A binder for this site on the SIS domain-containing protein from an unclassified Oleiphilus had to satisfy two kinds of chemistry at once. Nonpolar side chains offered surface to bury, while nearby carboxylates and exposed backbone groups needed polar partners or water. All structures and binding outcomes described here were computed, and none was tested by experiment.

Target sequence: MNDLSPIAKYLCDQIDIASEHITSIASETDHASTLIVDALLNDKKLLVCGLGFANPIAQIISSAFMDQYEFERPGFPAINIGLDSLNSDTSSANMIAKQIQAMGMESDVLVLISIGDEHKSFEEALTTAQEKGIKTLLINGSEDATNYMTDALIKLPTNSISNGLQLAIFACNALIKSVESKLFGAAL

Starting minibinder, 65 residues: MVSFPSLSPKGRRAYRRIERMWEEIRRRGPRPEQIENVRFLLGRYLRGLLPDDVIDEILDEVLGR

The binder's first helix lay along the target's Phe71–Pro74 loop and reached Phe184. Its second helix met target Leu41, Asp43, Pro74 and the Ser181–Phe184 stretch. Each variant was compared with the parent sequence, meaning the best design up to that point.

Arg17→Thr/Phe40→Leu/Arg44→Gln improved predicted binding and became the parent sequence. Binder Leu40 kept the contact with target Leu41 but not Asp43, Gln44 lay against Asp43 without the former salt bridge, and Thr17 had no steady partner. Elsewhere, binder Arg28 gained a hydrogen bond to the target's Gly185 backbone. Such adjustments may have outweighed the lost ion pair.

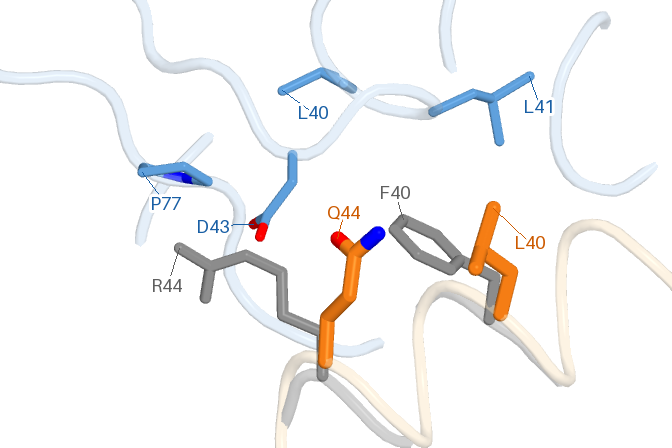
Arg44→Gln and Phe40→Leu near target Leu41 and Asp43, with old side chains gray, new ones orange and target residues blue. Throughout, dashed lines are the polar contacts of just the one model drawn; the text counts only contacts that most of the models share.

Pro30→Met/Leu40→Ala/Leu41→Gln was far less likely to bind, by the model, and could not be placed reliably. Binder Pro30 had only grazed the target, but Leu40 had touched target Leu41, and binder Leu41 had nestled among target Leu41, Phe76, Leu183 and Phe184. A polar amide in that oily patch was a plausible liability.

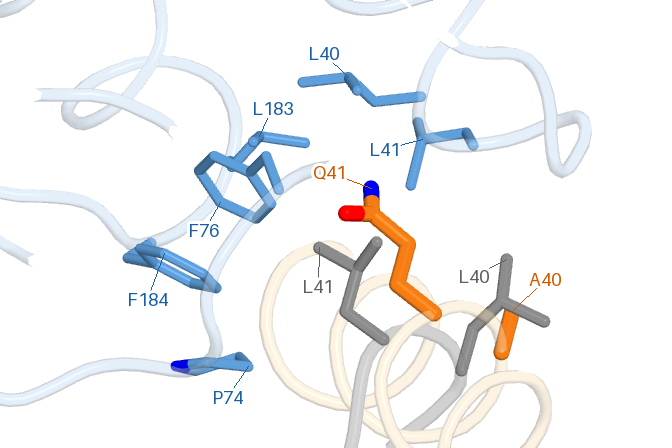
Leu41→Gln and Leu40→Ala, laid onto the parent's pose, near target Leu41, Phe76 and Phe184.

With Arg28→Ile/Gln34→Thr, predicted affinity decreased sharply. Binder Arg28 had hydrogen-bonded to the backbone of target Gly185, and Gln34 to that of Ser181 and Lys182. The shorter, branched replacements touched Gly185 and Phe184 but made none of those bonds, suggesting that this backbone needed long polar donors.

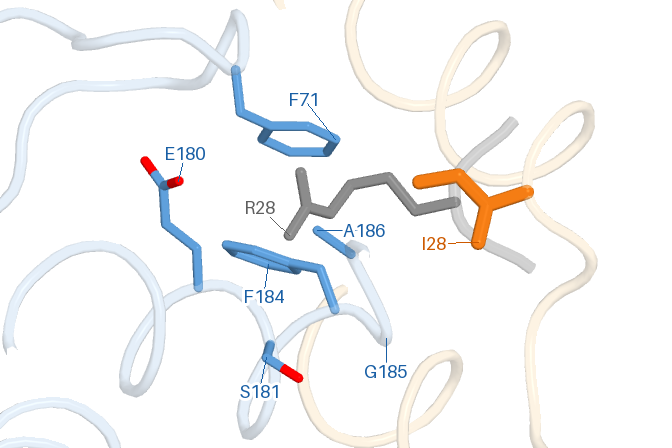
Arg28→Ile near target Phe71, Phe184 and Gly185.

Arg20→Glu/Glu24→Ala ranked worse. Binder Ala24 still touched target Glu72, as Glu24 had, but position 20 exchanged a salt bridge with Glu72 for a close approach of like charges. Repulsion was the likeliest explanation.

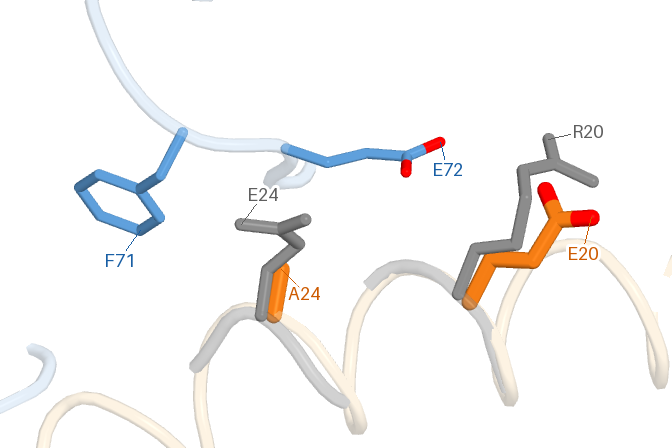
Glu24→Ala and Arg20→Glu beside target Phe71 and Glu72.

Glu24→Ser/Leu42→Trp outperformed the parent sequence in silico and replaced it. Binder Leu42 had reached only target Pro74, whereas the broad indole covered Arg73 too. Ser24 merely brushed target Phe71 and removed an acid from beside Glu72, while binder Met21 gained contacts with Phe71 and Phe184. Either mutation could have helped.

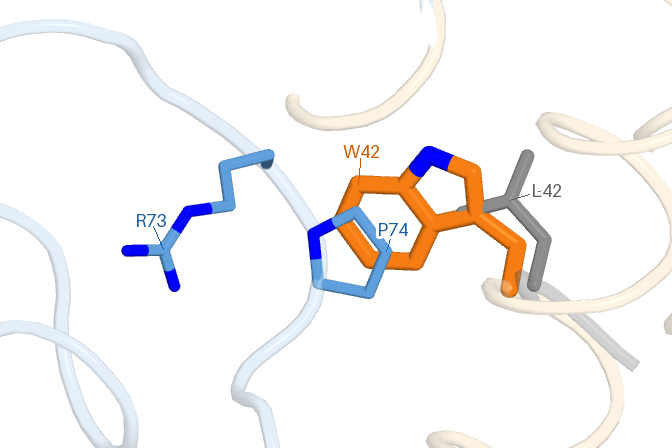
Leu42→Trp against target Arg73 and Pro74.

Arg31→Pro/Tyr45→His/Arg47→Tyr ranked far worse, and no dependable complex emerged. Binder Tyr45 had rested on target Pro74 and Gly75, Arg47 had paired with Asp43, and Arg31 had hardly touched Lys182. The smaller ring, the missing charge or a loop stiffened by proline might each have contributed.

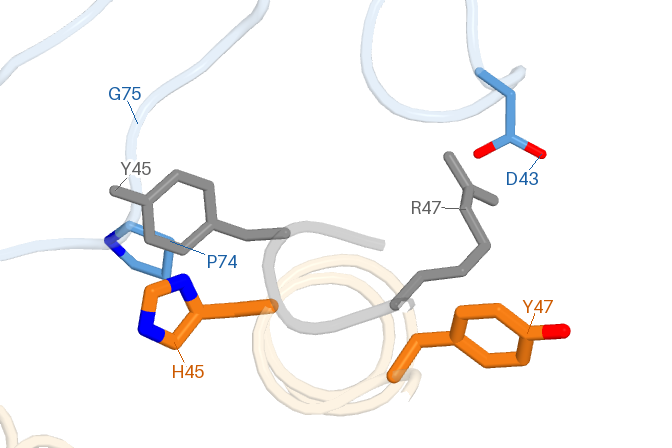
Tyr45→His and Arg47→Tyr near target Asp43, Pro74 and Gly75.

Predicted binding was greatly reduced by Thr17→Arg/Ser24→Glu/Leu46→Met, which left the binder's position uncertain. Its Thr17 had touched target Glu72, Ser24 had grazed Phe71, and Leu46 had lacked a steady partner. These contacts explained little, since Arg17 and Glu24 had both been present at the start.

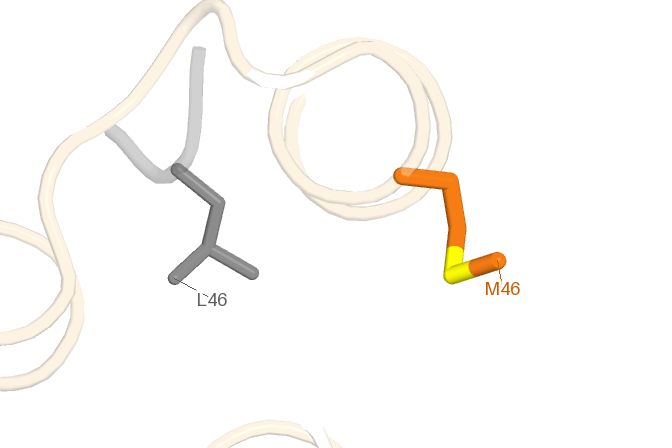
Leu46→Met, laid onto the parent's pose, with no target residue close enough to draw.

Arg28→Ser/Asn37→Lys/Leu40→Ser underperformed badly in silico, yielding no trustworthy arrangement. Binder Arg28 and Asn37 had hydrogen-bonded to the target backbone at Gly185 and Leu183, and binder Leu40 had covered target Leu41. Serine probably offered too little reach or nonpolar surface, and lysine may have fitted poorly among the leucines.

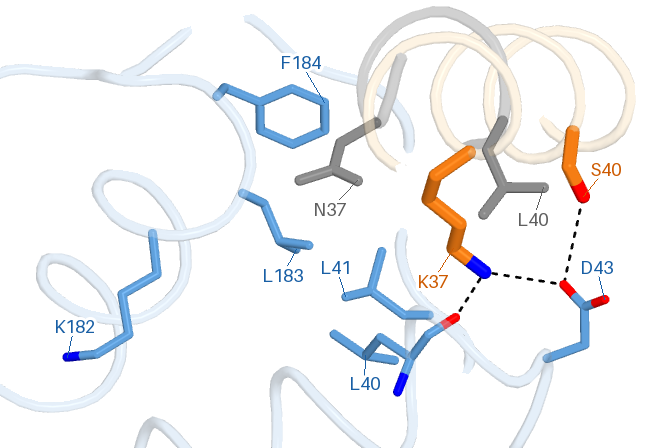
Asn37→Lys and Leu40→Ser near target Leu41, Leu183 and Phe184.

Predicted affinity increased with Thr17→Arg/Arg27→Ala/Val38→Thr, which became the parent sequence. Where threonine had simply touched target Glu72, binder Arg17 added a salt bridge to it and hydrogen bonds to Gln68 and the Arg73 backbone. Position 27 remained out of contact, and Thr38 sat more loosely on target Phe184 than valine had. The guanidinium network was the likeliest benefit, but it apparently depended on context: Arg17 had barely reached Glu72 at the start and had also appeared in a much poorer variant.

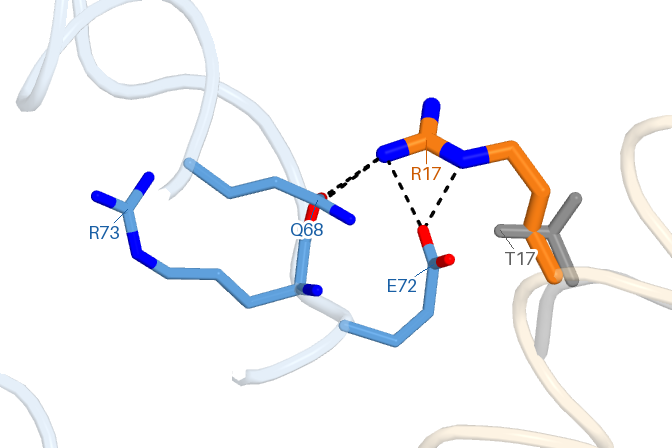
Thr17→Arg among target Gln68, Glu72 and Arg73.

Arg17→His/Ile25→Leu ranked much worse. Binder His17 managed only a hydrogen bond to target Glu72, and neighbouring Arg20 lost its salt bridge as well. Leu25 kept target Phe71 and Phe184 but lost Ala186. The collapse of the polar network probably mattered more, although the two mutations were not separated.

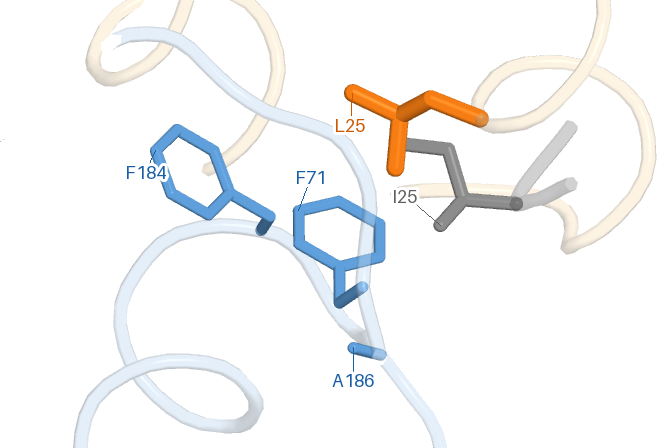
Ile25→Leu near target Phe71, Phe184 and Ala186.

Ile25→Ala/Arg28→Asp markedly reduced predicted binding. Binder Ala25 scarcely reached the target's Phe71 and Phe184, against which isoleucine had fitted. Asp28, unable to donate a hydrogen bond as arginine had to the Gly185 backbone, made no steady contact. The binder's Gln34–Lys182 and Arg47–Asp43 links to the target also vanished, suggesting a wider loosening.

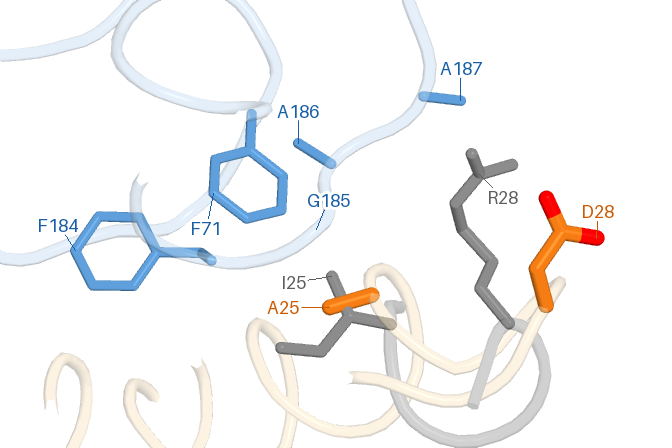
Ile25→Ala and Arg28→Asp near target Phe71, Phe184 and Gly185.

The model rated Ser24→Phe/Leu41→Met much less likely to bind and settled on no clear orientation. Binder Ser24 had just skimmed target Phe71, while binder Leu41 had lain against Leu183 and Phe184. A bulky ring may have crowded the first spot, or flexible methionine may have matched the second less well than branched leucine.

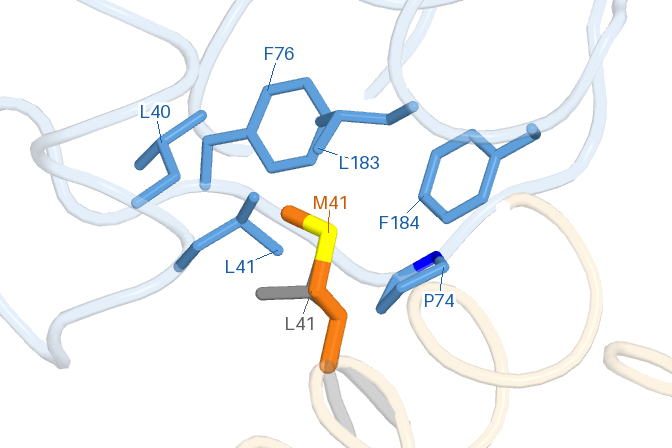
Leu41→Met, laid onto the parent's pose, near target Phe76, Leu183 and Phe184.

For Trp42→Phe/Gln44→Lys, predicted affinity fell steeply. Binder Lys44 added a salt bridge to target Asp43 and a hydrogen bond to the target's Leu40 backbone. However, Phe42 covered Pro74 alone, and binder Arg17 lost its bond to the Arg73 backbone. The smaller ring may have unsettled the grip on that loop.

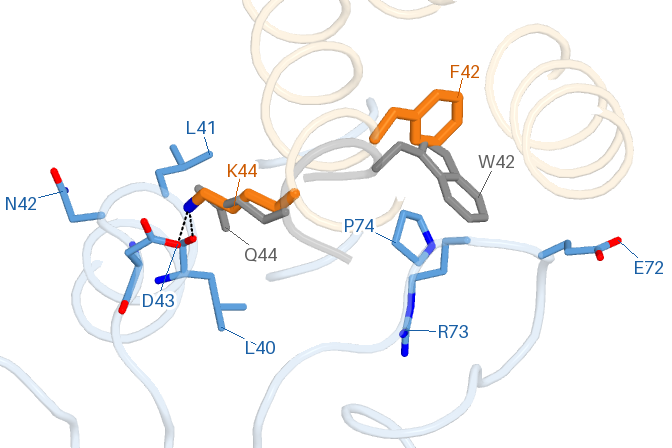
Gln44→Lys and Trp42→Phe near target Asp43, Arg73 and Pro74.

Ser24→Leu/Asn37→Val/Gln44→Lys underperformed in silico. Binder Leu24 settled against target Phe71, and Lys44 paired with Asp43. Val37 added contact with target Phe184 but could not reproduce asparagine's hydrogen bond to the Leu183 backbone, and binder Ile25 slipped off Phe184. The new contacts apparently did not repay these losses.

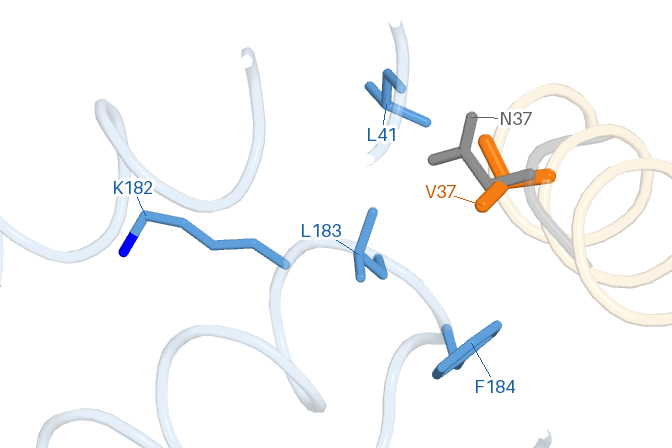
Asn37→Val beside target Leu41, Leu183 and Phe184.

Met21→Asp/Trp42→Glu/Tyr45→Asp ranked far below the parent sequence, with no credible bound geometry. The original binder side chains had together covered the target's Phe71–Gly75 loop, and Met21 had also reached Phe184. Three carboxylates would be costly to bury there, and could have been repelled by Glu72.

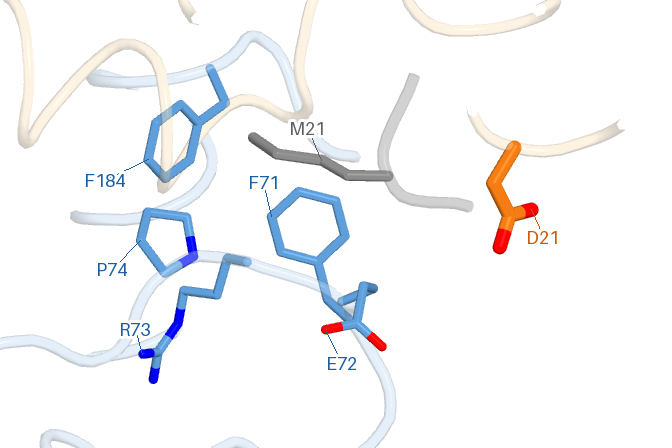
Met21→Asp, laid onto the parent's pose, near target Phe71, Glu72 and Phe184.

Arg20→Lys/Leu40→Arg/Gln44→Glu was also far less likely to bind, by the model, and its placement was unresolved. Binder Arg20 had paired with target Glu72, Leu40 had touched target Leu41, and Gln44 had lain against Asp43. Lysine preserved the first charge, so an acid beside Asp43 and a charge against leucine were the more obvious suspects.

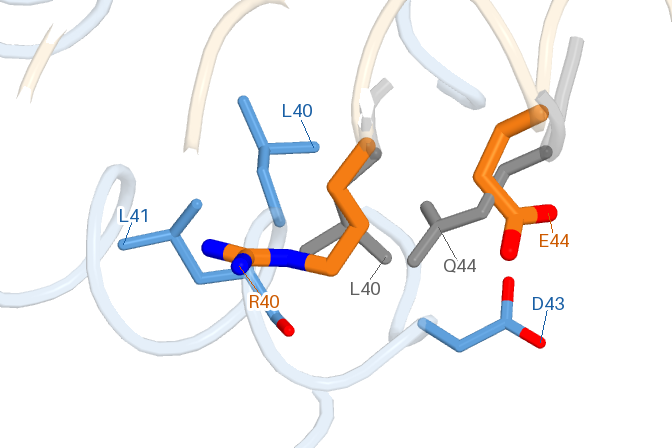
Gln44→Glu and Leu40→Arg, laid onto the parent's pose, near target Leu41 and Asp43.

Thr38→Ser/Trp42→Phe/Gln44→Arg reduced predicted binding. Binder Ser38 grazed target Phe184 as threonine had, and Arg44 gained a salt bridge to Asp43 and backbone hydrogen bonds to target Leu40 and Leu41. Yet Phe42 again lost target Arg73, and binder Arg17 lost its bonds to Gln68 and the Arg73 backbone. This recurrence pointed to the value of tryptophan, although both Phe42 variants also carried a cation at position 44.

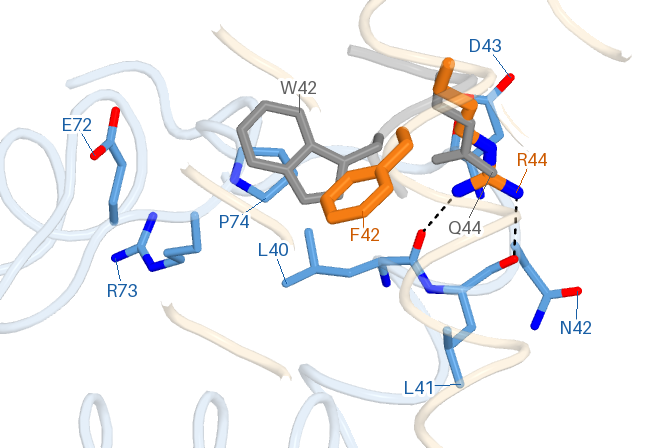
Gln44→Arg and Trp42→Phe near target Asp43, Arg73 and Pro74.

The best design was therefore the variant made by Thr17→Arg/Arg27→Ala/Val38→Thr. It ranked far better than the start and had a confidently predicted interface. Its net mutations were Glu24→Ser/Arg27→Ala/Val38→Thr/Phe40→Leu/Leu42→Trp/Arg44→Gln.

Final sequence: MVSFPSLSPKGRRAYRRIERMWESIRARGPRPEQIENTRLLWGQYLRGLLPDDVIDEILDEVLGR

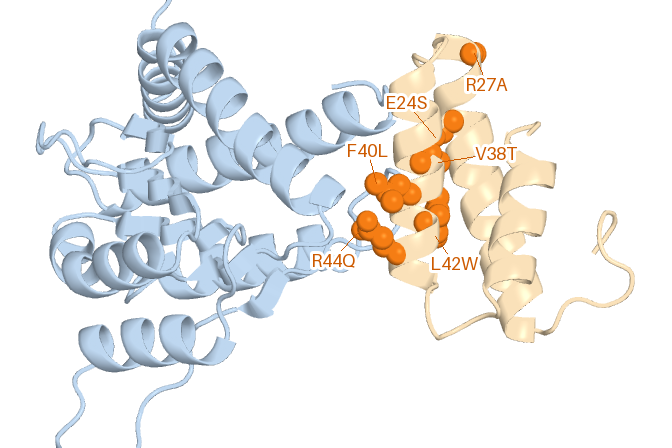
The final complex, with the target pale blue, the binder pale orange and side chains that differ from the start as orange spheres.

Because mutations always came in groups, the preferences at single positions remained inferences. The predictions favored a nonpolar centre, with binder Met21 and Ile25 against target Phe71 and Phe184, binder Leu41 against Leu183 and Phe184, and binder Leu40 against target Leu41. Large aromatic rings at binder positions 42 and 45 suited the target's Arg73–Gly75 surface.

Around that centre, the predictions favored arginines at binder positions 17 and 20 for target Glu72, and at 47 for Asp43. They also favored hydrogen-bond donors at 28, 34 and 37 (arginine, glutamine and asparagine) for the target backbone from Ser181 to Gly185. A small serine sufficed at 24 and a neutral glutamine at 44, where an added salt bridge never came with a better rank. The changes to avoid, by the model, were acids facing Glu72 or Asp43, small or charged replacements on the nonpolar surfaces, and any trade of backbone hydrogen bonds for packing alone.